# Side-chain changes in an antibody Fv modelled against a DUF1659 protein

The binder covers a largely nonpolar helical face, neighbouring strands and adjoining loops of its target, a DUF1659 domain-containing protein from Bacillota. All structures and outcomes here are computed predictions, and none has been tested by experiment.

Target sequence: MAIVSTELEGKVTLVLNNGVDGDGNTLTKSKSFSKLKPEATDEDIYSVISGMASLQEKPVVAVRKTEEYDLVDQA

Starting Fv: VH: EVHLVESGGGLVQPGRSLRLSCAASGFLSNFDFMHWVRQAPGKGLEWVSDILIFFDEIGYADSVKGRFTVSRDNAKNSLYLQMNSLRGEDTAIYYCAKFGLYGFGPSDSDSGVWGQGTTVTVSS VL: DIQMTQSPILLSASVGDRVTITCRASQSFSSRVNWYQQRTNGSPRLLIYAASKLASGVPSRFSGSGSGTDFTLTINSLQPDDEADYYCQQLNLDSALTFGAGTRLEIK

Structure prediction before any mutation:
Amino acid sequence: MAIVSTELEGKVTLVLNNGVDGDGNTLTKSKSFSKLKPEATDEDIYSVISGMASLQEKPVVAVRKTEEYDLVDQA
Amino acid sequence: EVHLVESGGGLVQPGRSLRLSCAASGFLSNFDFMHWVRQAPGKGLEWVSDILIFFDEIGYADSVKGRFTVSRDNAKNSLYLQMNSLRGEDTAIYYCAKFGLYGFGPSDSDSGVWGQGTTVTVSS
Amino acid sequence: DIQMTQSPILLSASVGDRVTITCRASQSFSSRVNWYQQRTNGSPRLLIYAASKLASGVPSRFSGSGSGTDFTLTINSLQPDDEADYYCQQLNLDSALTFGAGTRLEIK
């Protein structure tokens, strides 16, 4: 049995502060970019996403990277 | 320096298809958007679609969503617009344009490059 | 989406004049506004980006200003070659990259 981890296309989510609700809880708004190539570096991702964030006024809460993998038996 | 050349326009009947090409000469940065923008006769500019090079993330105007498809061929440094189910209101000059994502950084001087346009006429 | 209301639709002026073209956004945003010039039978040409920054190779008699919802393109000392259509464009993360309807500048 030869199990390998195969990385799928990842996702980056820009999470923005969207104010507060009537109870004082922070509201957020998100925009996702879902065709993240496995070879993309965190530095390049952050740079591109920072540029995208400059096209709007809400403060950035997070730049969130999500990775998914298939476990495959190659034997 | 980037230059853009559109091609593939022509006269077609409603309901038919055309494929437009945008050939880029020069380097396209991972930080670039490529756009399709159209201009109907005597009218203003209308955004059609874009692609953010870094993610291959594609957006479409509501008026063309489901009918138009953008694709890219990195080996040929080319962008394509497949236009299906064409309508009379799709008649326009179609431009390919490049914007630097960060029109505020070191590559600002190369932002806002447009091709010469290619004309699509949809008429019975 | 953010609507860009451009005015005037038609502007007639003389060589040497100072002219002003305005765009008003339907809501406040990042203030990333581009201005384009399009001469008859020509492609659009970027004049101003990020509301106020002059694009490479554009004469300094062109200037942009504004923030929030109100944006202005100014042409000082109008030249014959400035006869063209002018468009503003908003750049916003969450909306289509909409253009103003355009301003035709005619030289008397």

Numbering is sequential along each chain. Initially, the heavy chain lies against target V48 and M52 on the helix and F33 and L36 on the strands, while the light chain meets the helix end around target L55. Each round is compared with the baseline, the best design up to that point.

## Round 1: heavy F to Y at position 31 and Y to I at position 102

Heavy F31 (CDR-H1) rests on target S47 and V48, while heavy Y102 (CDR-H3) has no stable contact. If the binder takes on both changes, its predicted engagement is preserved, and the baseline stands. Heavy Y31 keeps target V48 and hydrogen-bonds to D44, and heavy I102 reaches target S47. The new contacts may simply offset the one given up.

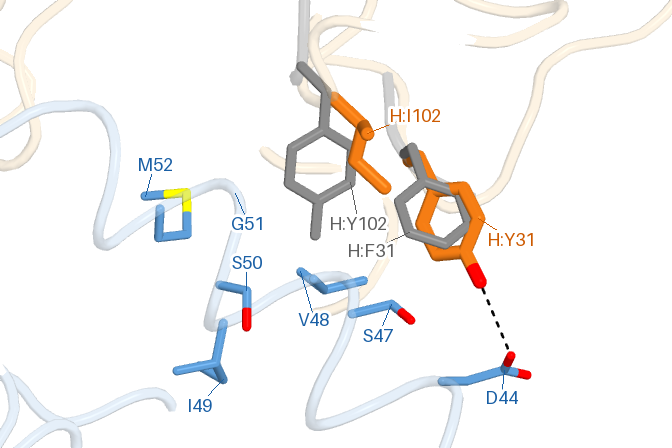
Heavy positions 31 (F to Y) and 102 (Y to I) near target D44, S47 and V48, with old side chains gray, new ones orange and target residues blue. In every panel, a dashed line is a polar contact in that particular model; the text goes by what most predictions agree on, which may be fewer bonds.

## Round 2: heavy Y to F at position 102

This change removes the hydroxyl from heavy Y102, which has no lasting hold on the target. It does not move predicted binding and is not kept. Heavy F102 also stays out of contact, so the hydroxyl appears dispensable.

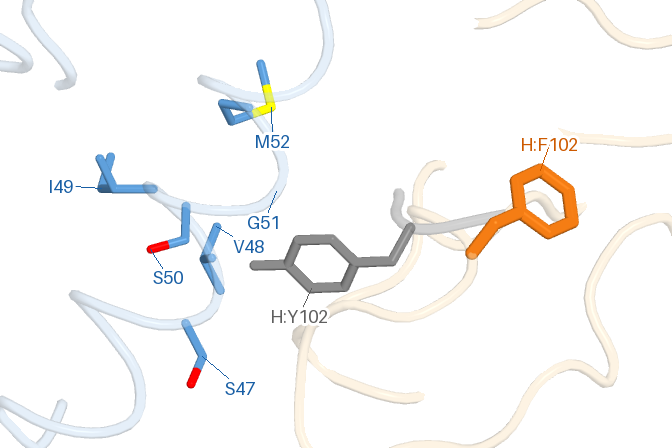
Heavy Y to F at position 102, with target S47 through M52.

## Round 3: heavy F to I at position 54

Heavy F54 (CDR-H2) lies against target L36, D44, I45 and V48. In essence, the change pushes predicted binding upward, and the variant becomes the baseline.

Heavy I54 keeps those partners and adds target A40 and a backbone-to-backbone hydrogen bond with K37. Heavy N30 and F31 gain contacts with target D44, and heavy L52 with V48, although light S28 loses its hydrogen bond to target E57. A compact, branched side chain probably lets the loop settle closer between strand and helix than a ring does.

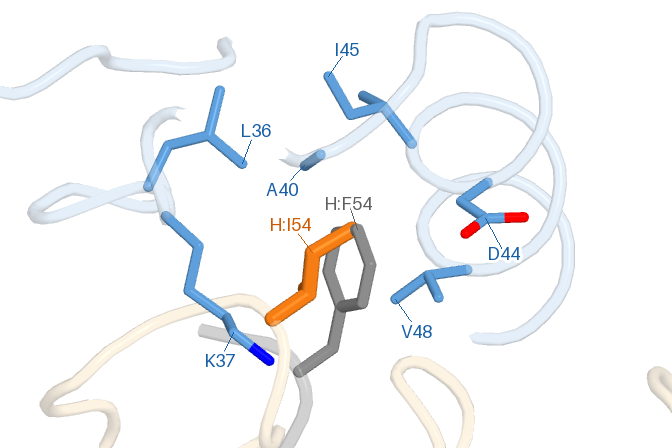
Heavy F to I at position 54, among target L36, K37, A40, D44, I45 and V48.

## Round 4: heavy F to Y at position 55

Heavy F55 (CDR-H2) sits among target V12, F33, S34, L36 and I49. Against the baseline, the variant ranks far lower for predicted binding and is discarded. It yields no reliable binding arrangement. The added hydroxyl plausibly finds neither room nor a hydrogen-bond partner in this mostly nonpolar pocket.

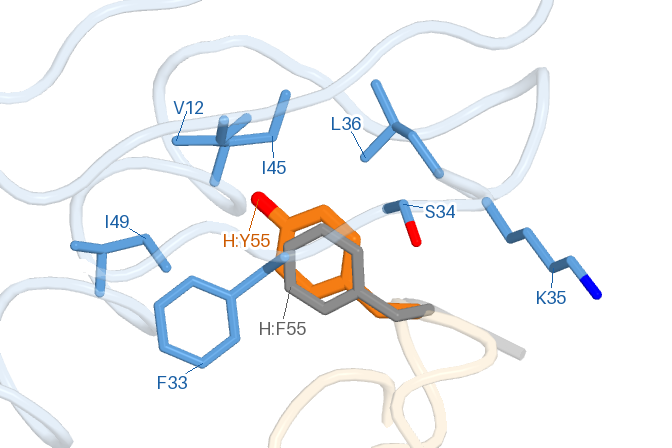
Heavy F to Y at position 55, with target V12, F33, L36 and I49.

## Round 5: heavy E to R at position 57 and light L to P at position 93

Heavy E57 (CDR-H2) forms a salt bridge with target K35. Light L93 (CDR-L3) contacts target K31, M52, L55 and Q56, with a backbone hydrogen bond to L55. When both changes are introduced, predicted binding is greatly weakened, and neither is kept.

The complex cannot be modelled with confidence. Arginine could repel target K35, while proline restricts the backbone and lacks an amide hydrogen to donate. Either or both may be responsible.

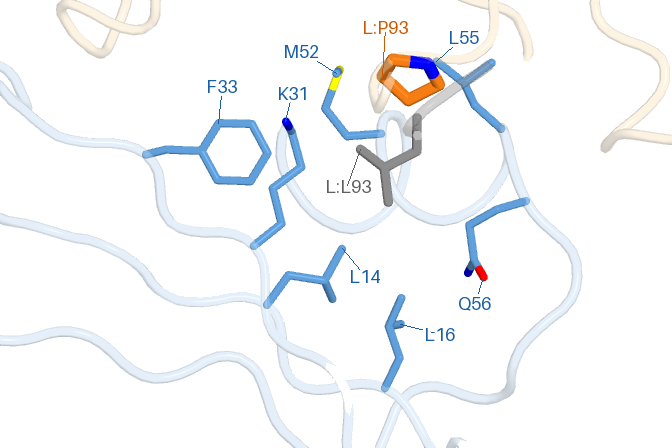
Light L to P at position 93, overlaid on the baseline pose near target K31, M52, L55 and Q56.

## Round 6: light R to W at position 32 and L to I at position 93

Light R32 (CDR-L1) leans on target L55, which light L93 also touches along with K31, M52 and Q56. With both changes, engagement is expected to be preserved, so the baseline remains. Light W32 still meets target L55 and light I93 adds target F33, but heavy L101 and F104 lose target G51. Gains and losses may cancel.

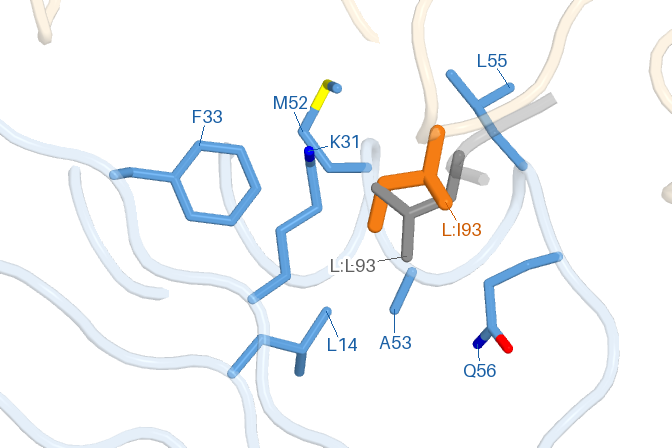
Light L to I at position 93, with target K31, F33, M52, L55 and Q56.

## Round 7: light L to I at position 93

Light L93, bridging target K31 and the helix end, now changes alone. This isolated change does not shift predicted binding and is not adopted. Light I93 no longer packs against target L55 but retains the backbone bond and its other partners. The site seems to accept either aliphatic shape.

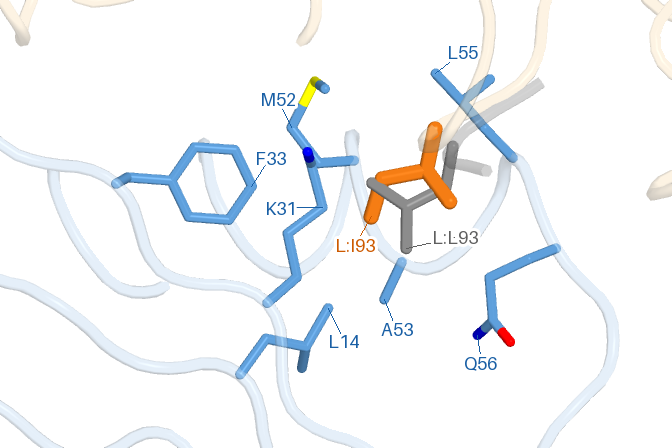
Light L to I at position 93, near target K31, M52, L55 and Q56.

## Round 8: heavy L to S at position 101

Heavy L101 (CDR-H3) covers target V48 and G51. The change drives predicted binding sharply downward and is dropped. Heavy S101 has no persistent contact, and heavy F104 loses target S50. Glycine leaves a hollow on the helix that leucine can fill, and serine is probably too short and polar to do so.

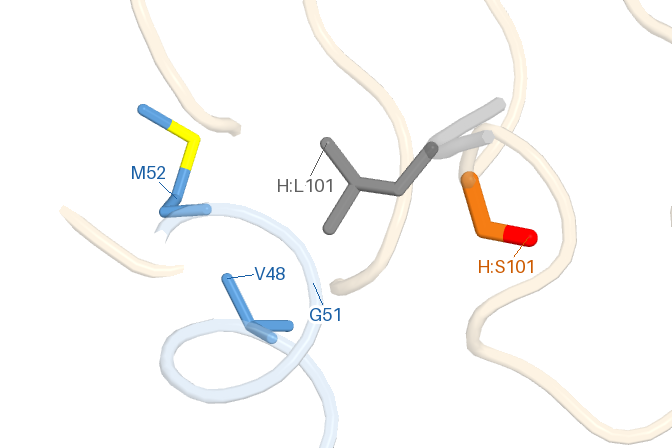
Heavy L to S at position 101, facing target V48, G51 and M52.

## Round 9: heavy F to W at position 33 and light L to I at position 93

Heavy F33 (CDR-H1) touches target M52, as does light L93, which also meets K31, L55 and Q56. Benchmarked against the baseline, this variant ranks higher for predicted binding, and both changes are carried forward.

Heavy W33 spans target M52 and L55, while light I93 gives up L55, including the backbone bond. Heavy E57 gains packing and a hydrogen bond at target S34, light S28 regains target E57, and light S30 loses target Q56. Since the light change alone is neutral in round 7, the larger ring's coverage of the helix is the likelier cause, though the changes may cooperate.

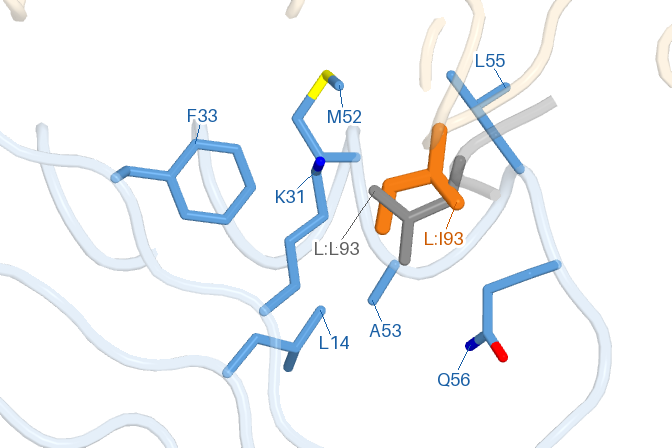
Light L to I at position 93, beside target K31, M52, L55 and Q56.

## Round 10: heavy G to N at position 105 and light N to H at position 92

Heavy G105 (CDR-H3) has no regular contact, and light N92 (CDR-L3) only grazes target L55. Introducing both changes leaves predicted binding essentially unchanged, and the baseline stays. Heavy N105 finds no partner, light H92 brushes target L55 and Q56, and heavy F31 loses target V48. Both positions appear peripheral.

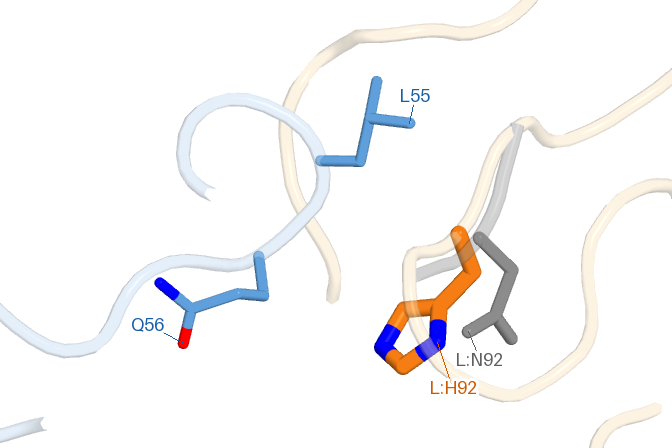
Light N to H at position 92, near target L55 and Q56.

## Round 11: heavy Y to A at position 102

Heavy Y102 makes no sustained contact in the baseline. If it becomes alanine, engagement will likely be preserved, and the change is set aside. Heavy A102 just skims target S47, suggesting that the ring contributes little.

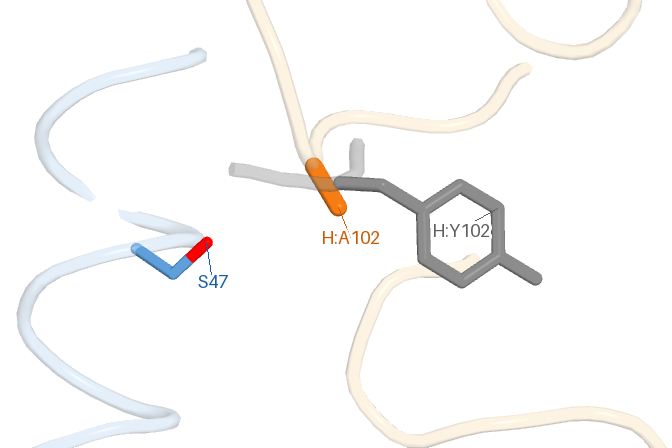
Heavy Y to A at position 102, near target S47.

## Round 12: heavy Y to A at position 102 and G to N at position 105

Neither heavy Y102 nor G105 consistently reaches the target. Changing them together does not move predicted binding, and the baseline is retained. Heavy A102 grazes target S47, and heavy N105 remains free. Light F29 gains a backbone hydrogen bond with target E57, with no evident benefit.

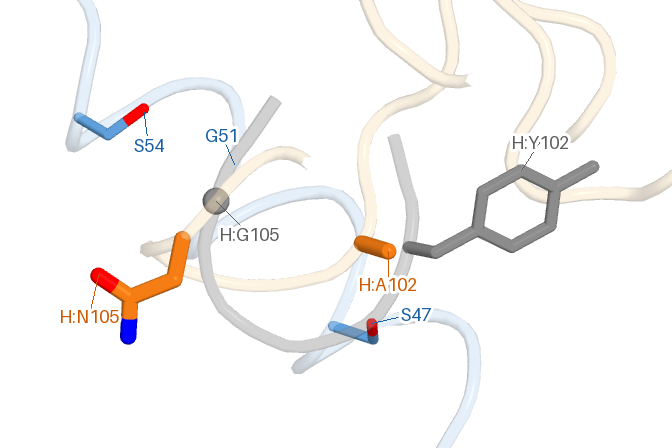
Heavy positions 102 (Y to A) and 105 (G to N), with target S47, G51 and S54.

## Round 13: heavy I to S at position 53

Heavy I53 (CDR-H2) makes only glancing contact with target K37. The change pushes predicted binding downward and is rejected.

Heavy S53 gains a hydrogen bond to target K37 involving the backbone, and heavy E57 forms a salt bridge with target K35. However, heavy L52 loses target F33, heavy I54 loses target D44, and heavy E57 loses its bond to the target S34 backbone. Isoleucine may hold the loop in shape for its neighbours.

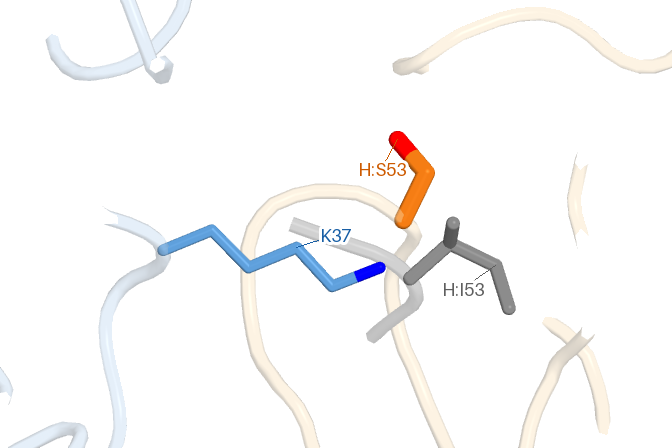
Heavy I to S at position 53, beside target K37.

## Round 14: heavy F to M at position 31 and light R to S at position 32

Heavy F31 lies on target D44, S47 and V48, and light R32 on target L55. The variant ranks below the baseline for predicted binding and is not kept. Both new residues retain these partners, but heavy E57 loses packing against target S34 and light L91 against target L55. The contacts do not reveal which change is responsible.

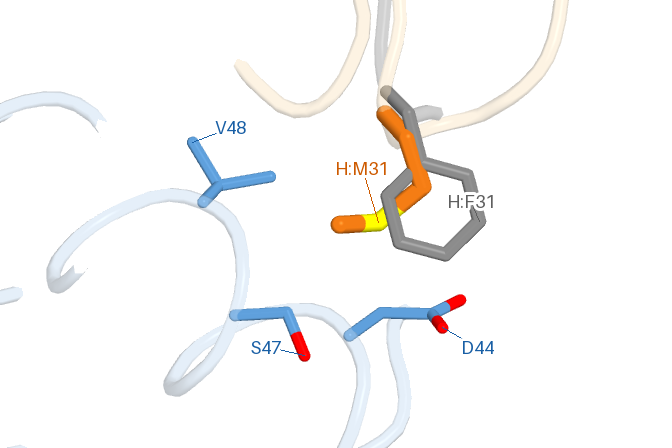
Heavy F to M at position 31, against target D44, S47 and V48.

## Round 15: heavy N to S at position 30

Heavy N30 (CDR-H1) hydrogen-bonds to target K37 and D44. When serine is introduced, predicted binding is weakened, so asparagine stays. Heavy S30 keeps only target D44. The longer amide, both a donor and an acceptor, seems better able to bridge these oppositely charged residues.

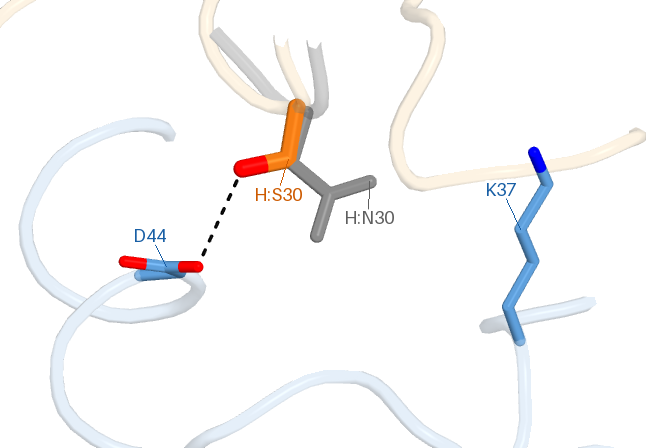
Heavy N to S at position 30, with target K37 and D44.

## Round 16: heavy L to V at position 52

Heavy L52 (CDR-H2) contacts target F33 and M52. If the binder takes on valine, its engagement is predicted to be severely impaired, and the baseline holds.

Heavy V52 reaches only target M52. Heavy D56 loses its backbone bond with target K35 and heavy E57 lets go of target S34, although light R32 gains a bond to the target S54 backbone. The shorter side chain probably loosens the loop's seating along the strand.

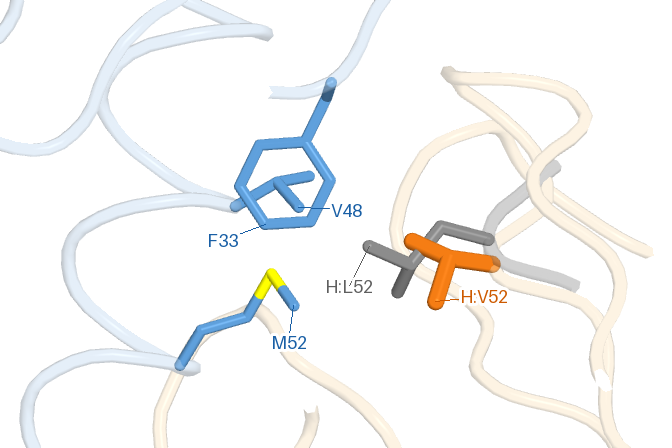
Heavy L to V at position 52, with target F33, V48 and M52.

## Final design

The best design is the round 9 variant, carrying heavy F to W at position 33, heavy F to I at position 54 and light L to I at position 93. It ranks far above the start for predicted binding, with a moderately confident interface.

Final Fv: VH: EVHLVESGGGLVQPGRSLRLSCAASGFLSNFDWMHWVRQAPGKGLEWVSDILIIFDEIGYADSVKGRFTVSRDNAKNSLYLQMNSLRGEDTAIYYCAKFGLYGFGPSDSDSGVWGQGTTVTVSS VL: DIQMTQSPILLSASVGDRVTITCRASQSFSSRVNWYQQRTNGSPRLLIYAASKLASGVPSRFSGSGSGTDFTLTINSLQPDDEADYYCQQLNIDSALTFGAGTRLEIK

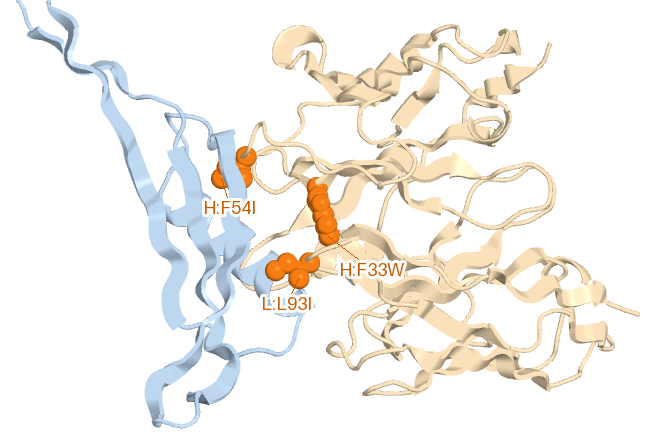
The final complex, with the target pale blue, the binder pale orange and side chains that differ from the start as orange spheres.

## What the target asks of a binder

The predictions favor closely fitted nonpolar side chains, especially in CDR-H2: leucine at heavy 52 spanning target F33 and M52, isoleucine at heavy 54 between strand and helix, and phenylalanine at heavy 55 in the pocket by target V12 and I49. Isoleucine at heavy 53 appears to support them. Along the helix, they favor leucine at heavy 101 over target G51, and tryptophan at heavy 33 over target M52 and L55, paired with isoleucine at light 93. At the polar rim, asparagine at heavy 30 links target K37 and D44.

Heavy 102 and 105 and light 92 tolerate the substitutions tried, without predicted gain. The models argue against a hydroxyl on the heavy 55 ring and against shortening heavy 30, 52, 53 or 101. They also disfavor arginine at heavy 57 combined with proline at light 93, and methionine at heavy 31 combined with serine at light 32.